Designing a nanobody against a Bacillus phage protein

The starting design is a nanobody that sits against a largely helical surface of a Bacillus phage protein. All structures and binding effects here are computed rather than measured, and may be mistaken.

Starting design: EVQLVESGGGLVQPGRSLTLSCAASGFTVSDNEMGWYRQAPGKQRELVAAILDTLTRYADSVKGRFTISRDNAKNSIYLQMNSLRPEDTALYYCARKYREGGGRSKFYWGQGTQVTVSS

Target, possibly one domain of the protein: MLTKREFERFASDKQCIELALAMWKEWMNKKKTKKTYTDELAAKGTMYVVNHMKLRDHQVSVIFDFFDEYLTLLDHGEEQAEAFYKTIMRM

Computed backbone of the complex, before any changes:
């Protein structure tokens, strides 16, 4: 379970997170010839995003940690992952 | 059994170069996110460089000076370190970063190889 401090850390970079998730979803959609998401494909998507966004080191750390939680929740369903994302965006 | 064995560390003068090697066994490096991390005394371990498939990522402090590479035939990754500075002094670890279904990312660490940059 994430702490209040962890949510605040994400919220401090929420514009970067928003762009990163949009780019990640677009990249994953281009790979949809695979019927199911795999941990390997998702990790490639995260690396793709980090490689192509102009991020400073602290932002890269935030993006990796965000996707670590987002993907963990996504394995339990899109609603849980999206609720987490929306919580960050409302802060 | 997963093993990561680093080598190539040493004592060098500022401005010189070193190449670190990491030989992996028990898994295929080309199928995994691999990286070099470093830890200086009194500091937290930090990413230096990562490679997954053809994608690479570098810490800001090493961009332009360090290069990560992979040799699939030798199941190994390397870190070419050029223009070394005293602040690069650290214990350098090879790491495998992976996720197992529904879990947070985990790391398998090598033992580390010491790099000391001193005049």
């Amino acid at each position: 379970m994430l702490t209040k401090r962890e949510f605040e850390r994400f919220a401090s970079d929420k514009q970067c997170i928003e762009l990163a998730l949009a780019m990640w979803k677009e990249w994953m959609n281009k790979k949809k010839t695979k019927k199911t998401y795999t941990d390997e494909l998702a990790a490639k998507g995260t690396m793709y995003v980090v490689n192509h966004m102009k991020l400073r080191d602290h932002q890269v750390s935030v993006i990796f940690d965000f996707f670590d939680e987002y993907l963990t929740l996504l394995d339990h369903g899109e609603e849980q992952a999206e609720a987490f994302y929306k919580t960050i965006m409302r802060m | 059994e997963v093993q990561l064995v680093e080598s190539g560390g040493g004592l060098v003068q500022p401005g010189r170069s070193l190449t670190l090697s990491c030989a992996a066994s028990g898994f295929t490096v080309s199928d995994n996110e691999m990286g070099w991390y470093r830890q200086a005394p009194g500091k937290q371990r930090e990413l230096v460089a990562a490679i997954l498939d053809t994608l690479t990522r570098y810490a800001d402090s090493v961009k332009g000076r360090f290069t990560i590479s992979r040799d699939n035939a030798k199941n190994s990754i390397y870190l070419q370190m050029n223009s070394l500075r005293p602040e690069d002094t650290a214990l350098y670890y090879c790491a495998r970063k992976y996720r197992e279904g529904g879990g947070r990312s985990k790391f398998y660490w090598g033992q580390g190889t010491q790099v000391t940059v001193s005049s």

Numbering runs sequentially along each chain, not by an antibody scheme. Of the binder's three loops, CDR1 lies near target Glu40 and Met47, CDR2 covers the helix around target Met47, and CDR3 faces the acidic target residues Asp39, Asp68, Glu69 and Asp75. Substitutions are made in the working design, the best binder so far, and carry forward only where stated.

In CDR2, Asp53 rests against target Lys44. Does Asp53Tyr bind more tightly or more loosely than the working design?

Prediction: More loosely. The design cannot be placed reliably on the target. Losing a negative charge beside the lysine may be the cost.

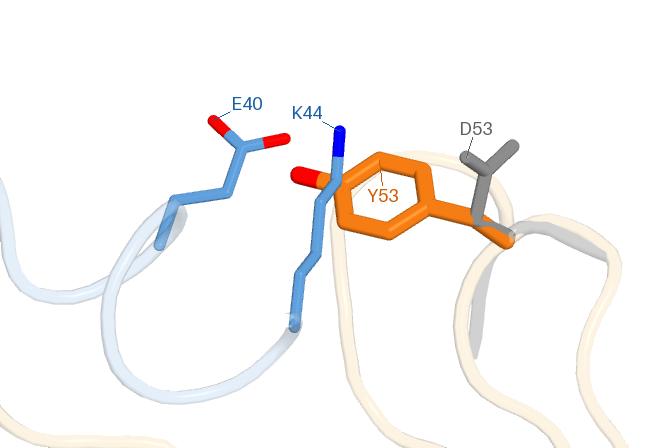
Asp53Tyr is overlaid on the earlier pose, with the old side chain gray, the new one orange, and target Glu40 and Lys44 blue. Here and below, any dashes link polar atoms that lie close in one sampled model; a bond that most other predictions lack is treated as absent in the text.

In CDR3, Arg104 touches target Asp68 and forms a salt bridge with target Glu69. Does Arg104Ser raise, lower or preserve binding?

Prediction: It lowers binding. The new contacts are uncertain, but short, neutral serine cannot replace the salt bridge, which probably matters here.

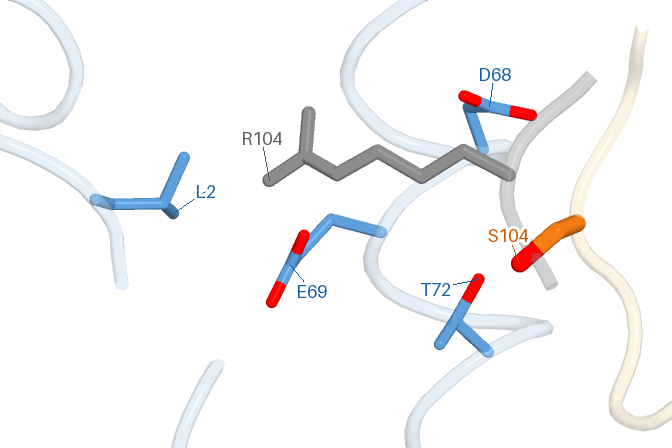
Arg104Ser is overlaid on the earlier pose near target Asp68 and Glu69.

Asp53 meets target Lys44, while Tyr58, also in CDR2, has no consistent target contact. Do Asp53Ile and Tyr58Trp together reduce binding?

Prediction: Yes, they reduce it. No dependable pose emerges. The missing charge at position 53 is again a suspect, though the tryptophan could contribute.

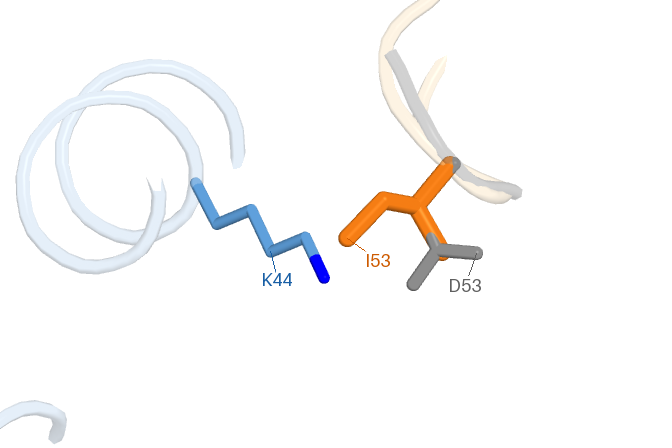
Asp53Ile is overlaid on the earlier pose beside target Lys44.

In CDR1, Asp31 sits near the similarly charged target Glu40, and Glu33 touches target Met47. What is the outcome of Asp31Tyr with Glu33Tyr?

Prediction: A reduction in binding. The binder's placement is unclear. Two bulky rings may cost more than is gained by relieving charge repulsion.

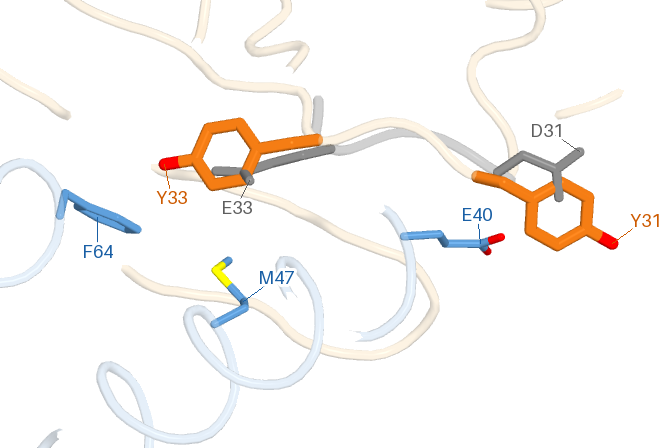
Asp31Tyr and Glu33Tyr appear with target Glu40, Met47 and Phe64.

Gly102 in CDR3 grazes target Thr72 and Asp75. Does Gly102Ile tighten or loosen binding?

Prediction: It loosens it. The design has no settled position, perhaps because a branched side chain restricts a turn that glycine allows.

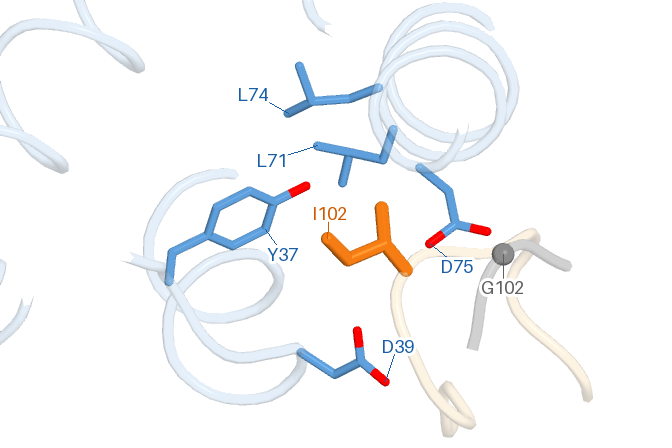
Gly102Ile appears with target Tyr37, Asp39, Leu71 and Asp75.

Thr56 in CDR2 only brushes target Met47 and Asn51. Does Thr56Phe raise, lower or preserve binding?

Prediction: It raises binding greatly, and Phe56 joins the working design. The ring makes only the same glancing contacts. Elsewhere, binder Arg57 gains a hydrogen bond to the backbone of target Leu55, and binder Arg99 loses its salt bridge to target Asp68. The ring may help position the loop, but the contacts do not explain so large a gain.

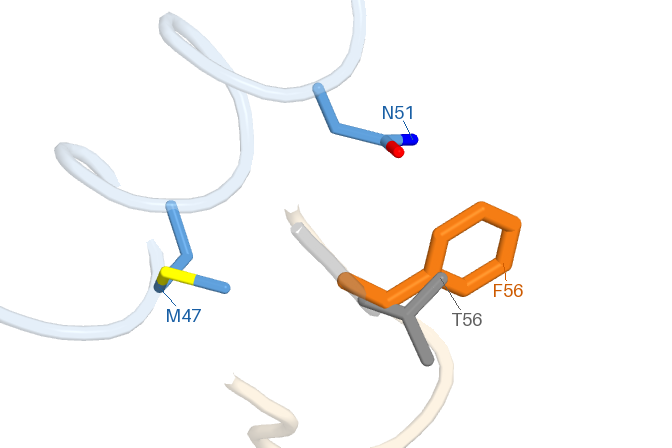
Thr56Phe is shown beside target Met47 and Asn51.

Besides its hydrogen bond to target Leu55, Arg57 in CDR2 touches target Val50 and Val60 and pairs with target Asp57. Binder Arg104 still meets target Asp68 and Glu69. Do Arg57Val and Arg104Ala reduce binding?

Prediction: Yes, binding weakens. Val57 lies against target Met47 and Val50, and Ala104 hardly reaches the target. Binder Ala50 gains contact with target Met47, but framework Asp60 loses a hydrogen bond to the backbone of target Asp57. The new nonpolar contacts apparently cannot offset the lost polar ones.

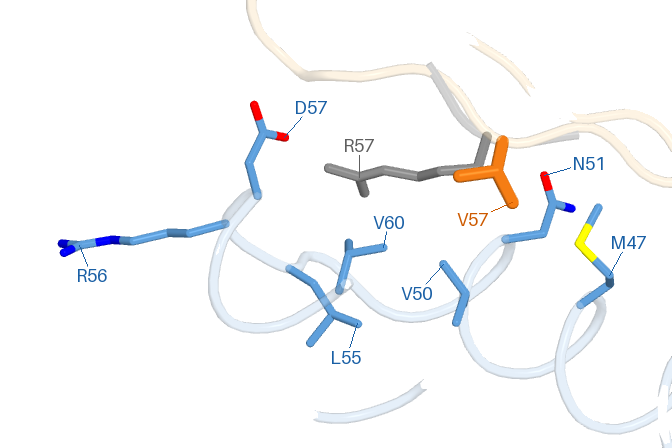
Arg57Val appears with target Met47, Val50, Asp57 and Val60.

Ala59 in CDR2 skims target Asp57, while Arg99 in CDR3 touches target Leu71 and forms a salt bridge with target Asp39. What comes of Ala59Ser with Arg99Lys?

Prediction: A large reduction in binding, with no trustworthy pose. Lysine keeps the charge, so arginine's reach and broad hydrogen-bonding tip may matter, although the serine could also be responsible.

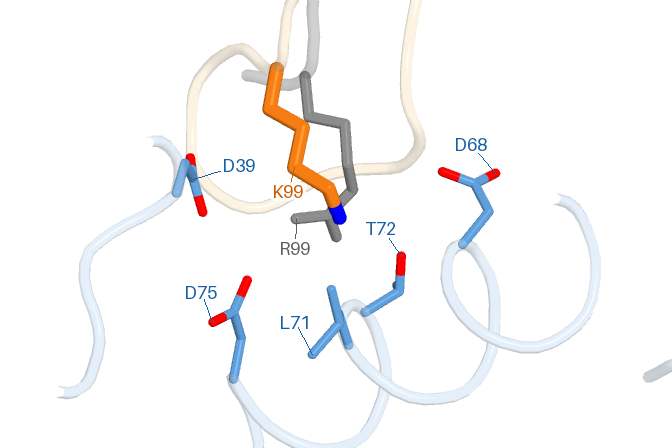
Arg99Lys appears with target Asp39, Asp68, Leu71 and Asp75.

Binder Leu55 in CDR2 lies against target Met47, Tyr48 and Asn51, and Gly103 in CDR3 grazes target Thr72. Does a design with Leu55Phe and Gly103Ser bind more tightly or more loosely?

Prediction: More tightly, and both substitutions carry forward. Phe55 keeps the leucine's contacts and adds target Trp27 and His52. Backbone hydrogen bonds now link Ser103 to target Thr72 and Phe56 to target Asn51. A ring plausibly suits this aromatic patch, but either substitution could supply the gain.

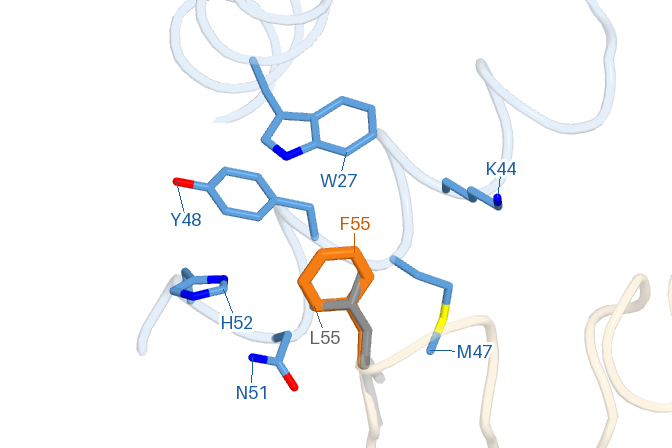
Leu55Phe is shown among target Trp27, Met47, Tyr48, Asn51 and His52.

Phe55 now spans target Trp27, Met47, Tyr48, Asn51 and His52. Does Phe55Met raise, lower or preserve binding?

Prediction: It lowers binding sharply. Methionine touches target Lys44, Met47 and Tyr48 but gives up the rest. The patch seems to favor a broad ring over a flexible nonpolar chain.

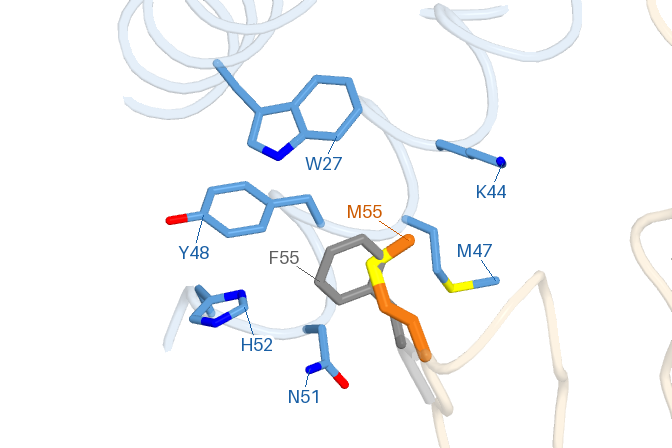
Phe55Met appears with target Trp27, Lys44, Met47, Tyr48 and His52.

Glu33 touches target Met47, and Leu52 in CDR2 nestles against target Ala43, Lys44 and Met47. Do Glu33Tyr and Leu52Ile reduce binding?

Prediction: Yes, severely. The pose is unresolved. Isoleucine branches nearer the backbone and may fit the helix poorly, but Glu33Tyr also appeared in an earlier weaker design, so blame cannot be assigned.

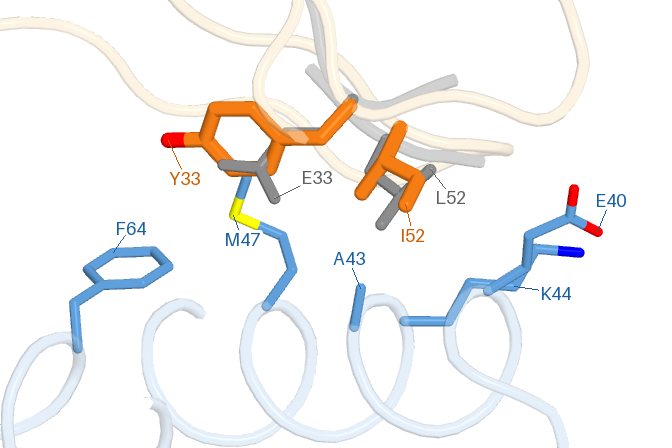
Leu52Ile and Glu33Tyr appear with target Ala43, Lys44, Met47 and Phe64.

Arg57 engages target Val50, Leu55, Asp57 and Val60, and the Gly102 backbone now hydrogen-bonds to target Asp75. What is the outcome of Arg57His with Gly102Asn?

Prediction: A reduction in binding. His57 keeps only the valine contacts, and Asn102 touches target His76 instead of bonding to target Asp75. The lost salt bridge and hydrogen bonds are the likely cause.

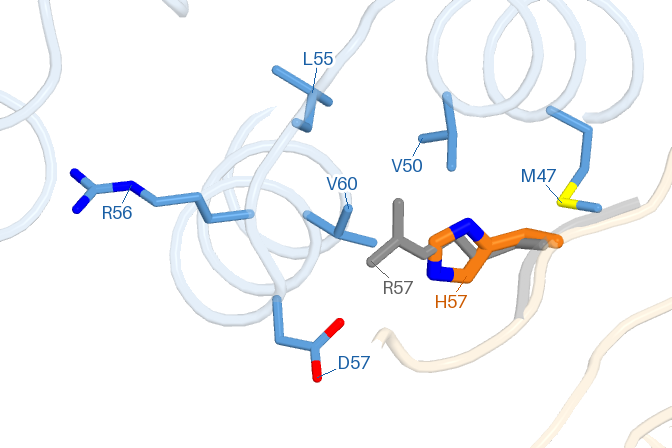
Arg57His is shown near target Val50, Leu55, Asp57 and Val60.

Arg104 now forms salt bridges with both target Asp68 and Glu69. Does Arg104Gly make binding tighter or looser?

Prediction: Much looser. The binder finds no reliable placement. As with serine here, losing the charge that faces these acids is the probable reason.

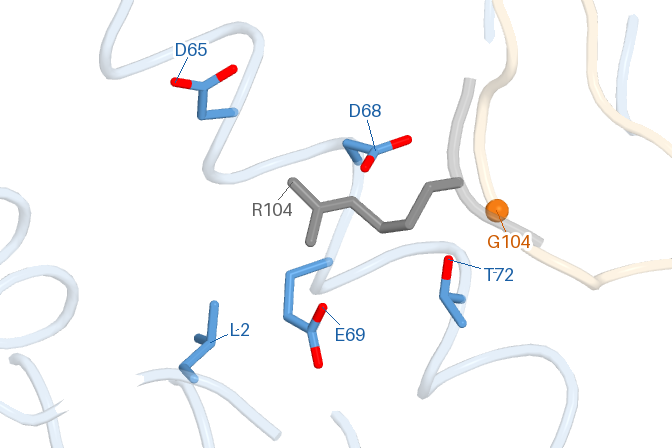
Arg104Gly appears with target Asp65, Asp68, Glu69 and Thr72.

Asp31 remains near target Glu40, and Arg57 bonds to target Leu55 and Asp57. Do Asp31Gly and Arg57Lys raise, lower or preserve binding?

Prediction: They lower it greatly. Gly31 scarcely meets target Glu40. Lys57 touches target Val50 and Val60 but loses arginine's polar bonds, and binder Asp60 loses its hydrogen bond to the backbone of target Asp57. Positive charge alone seems insufficient, though glycine may also unsettle CDR1.

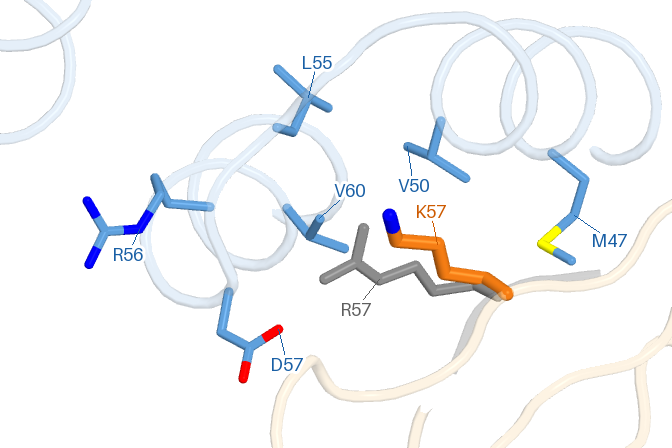
Arg57Lys is shown near target Val50, Leu55, Asp57 and Val60.

Lys97 in CDR3 only brushes target Phe64. Does Lys97Ile reduce binding?

Prediction: Yes, by a wide margin, and the pose becomes uncertain. So faint a contact does not explain the loss; the lysine may support the loop's shape.

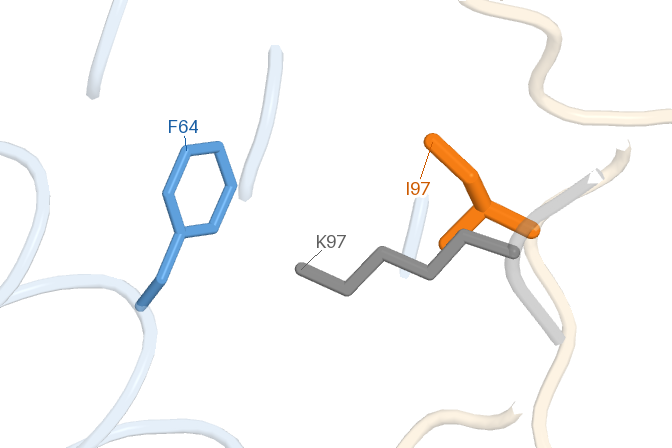
Lys97Ile is shown beside target Phe64.

Asp53 still rests against target Lys44. What is the binding outcome of Asp53Gln?

Prediction: A large reduction, without a dependable pose. Tyrosine, isoleucine and glutamine differ in shape but are all neutral and larger, suggesting that aspartate's charge or compactness matters.

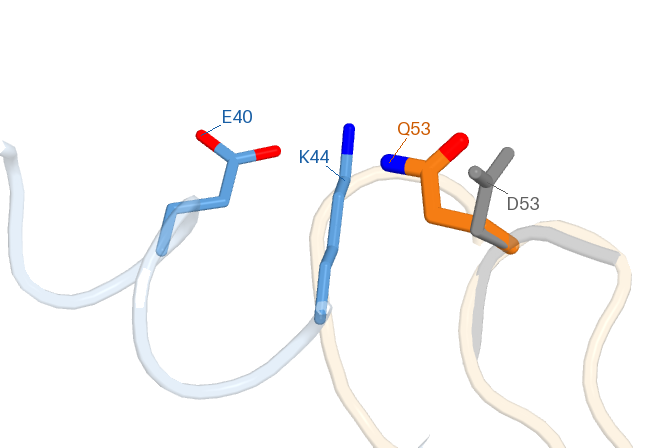
Asp53Gln is overlaid on the earlier pose near target Glu40 and Lys44.

Arg99 now pairs with target Asp39, Asp68 and Asp75, while Ser105 in CDR3 hydrogen-bonds to target Asp68. Do Arg99Leu and Ser105Arg tighten or loosen binding?

Prediction: They loosen it greatly. The new contacts cannot be read with confidence. An arginine at position 105 apparently cannot make up for the original salt bridges and serine's hydrogen bonding.

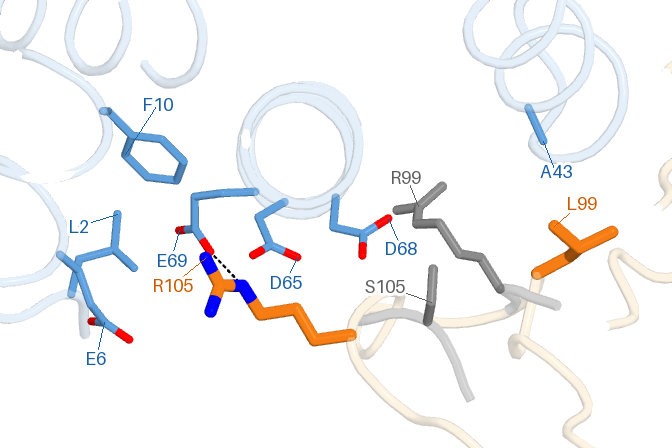
Arg99Leu and Ser105Arg appear with target Glu6, Ala43, Asp65, Asp68 and Glu69.

Ser103 hydrogen-bonds through its backbone to target Thr72. Does Ser103His raise, lower or preserve binding?

Prediction: It roughly preserves it, and the working design keeps serine. Histidine makes the same backbone bond, which probably explains the tolerance.

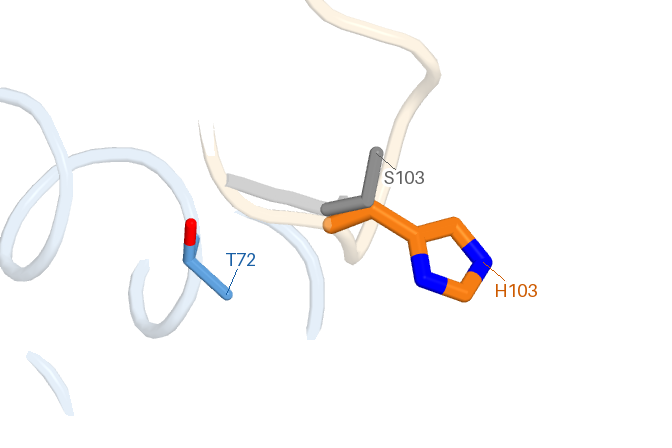
Ser103His is shown beside target Thr72.

Gly101 in CDR3 makes glancing contact with target Asp39 and Asp75. Does Gly101Arg reduce binding?

Prediction: No, it increases it, and Arg101 is kept. It lies against both aspartates and forms salt bridges with them, while binder Arg104 gains packing against target Glu69. A long, positive side chain likely complements this acidic patch.

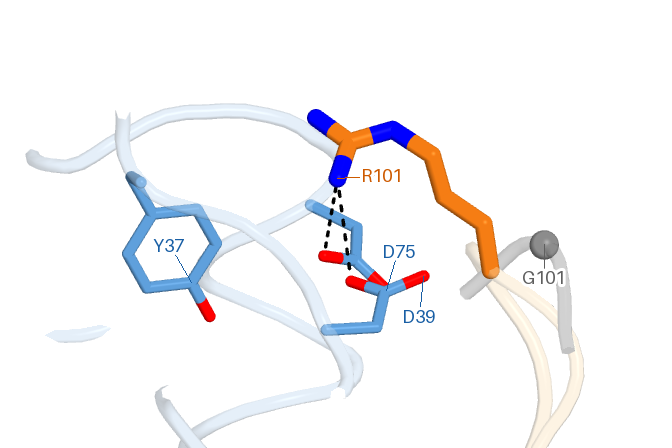
Gly101Arg appears with target Tyr37, Asp39 and Asp75.

The best design overall carries Leu55Phe, Thr56Phe, Gly101Arg and Gly103Ser. It is predicted to bind far better than the starting design, and its interface is modelled with confidence.

Final design: EVQLVESGGGLVQPGRSLTLSCAASGFTVSDNEMGWYRQAPGKQRELVAAILDTFFRYADSVKGRFTISRDNAKNSIYLQMNSLRPEDTALYYCARKYRERGSRSKFYWGQGTQVTVSS

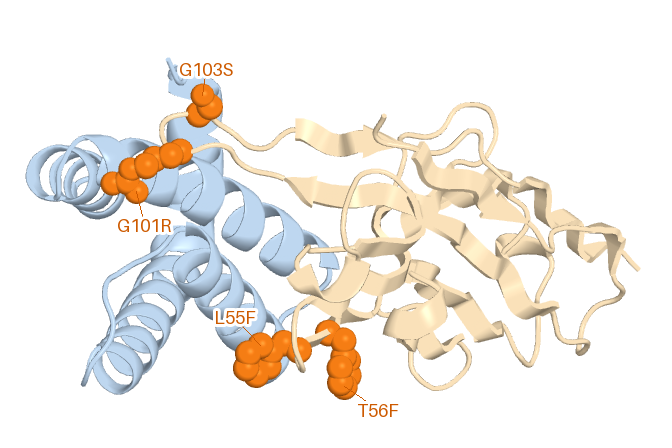
The final complex shows the target in pale blue and the binder in pale orange, with side chains that differ from the start as orange spheres.

What does this target want from a binder? In CDR3, the predictions favor arginines at positions 99, 101 and 104, facing target Asp39, Asp68, Glu69 and Asp75. Binder Gly102, Ser103 and Ser105 add backbone hydrogen bonds, and position 103 also accepts histidine. In CDR2, the predictions favor phenylalanine at 55, against the patch around target Trp27 and Tyr48, and at 56, where the benefit is harder to explain. They also favor keeping nonpolar Leu52 on the helix, small, acidic Asp53 beside target Lys44, and Arg57 paired with target Asp57.

The predictions disfavor larger neutral residues at binder position 53, methionine at 55, isoleucine at 97 or 102, and short neutral residues at 104. Tyrosines in CDR1 and replacements for Arg57 or Arg99, even lysine, also look best avoided, though that evidence comes only from paired substitutions.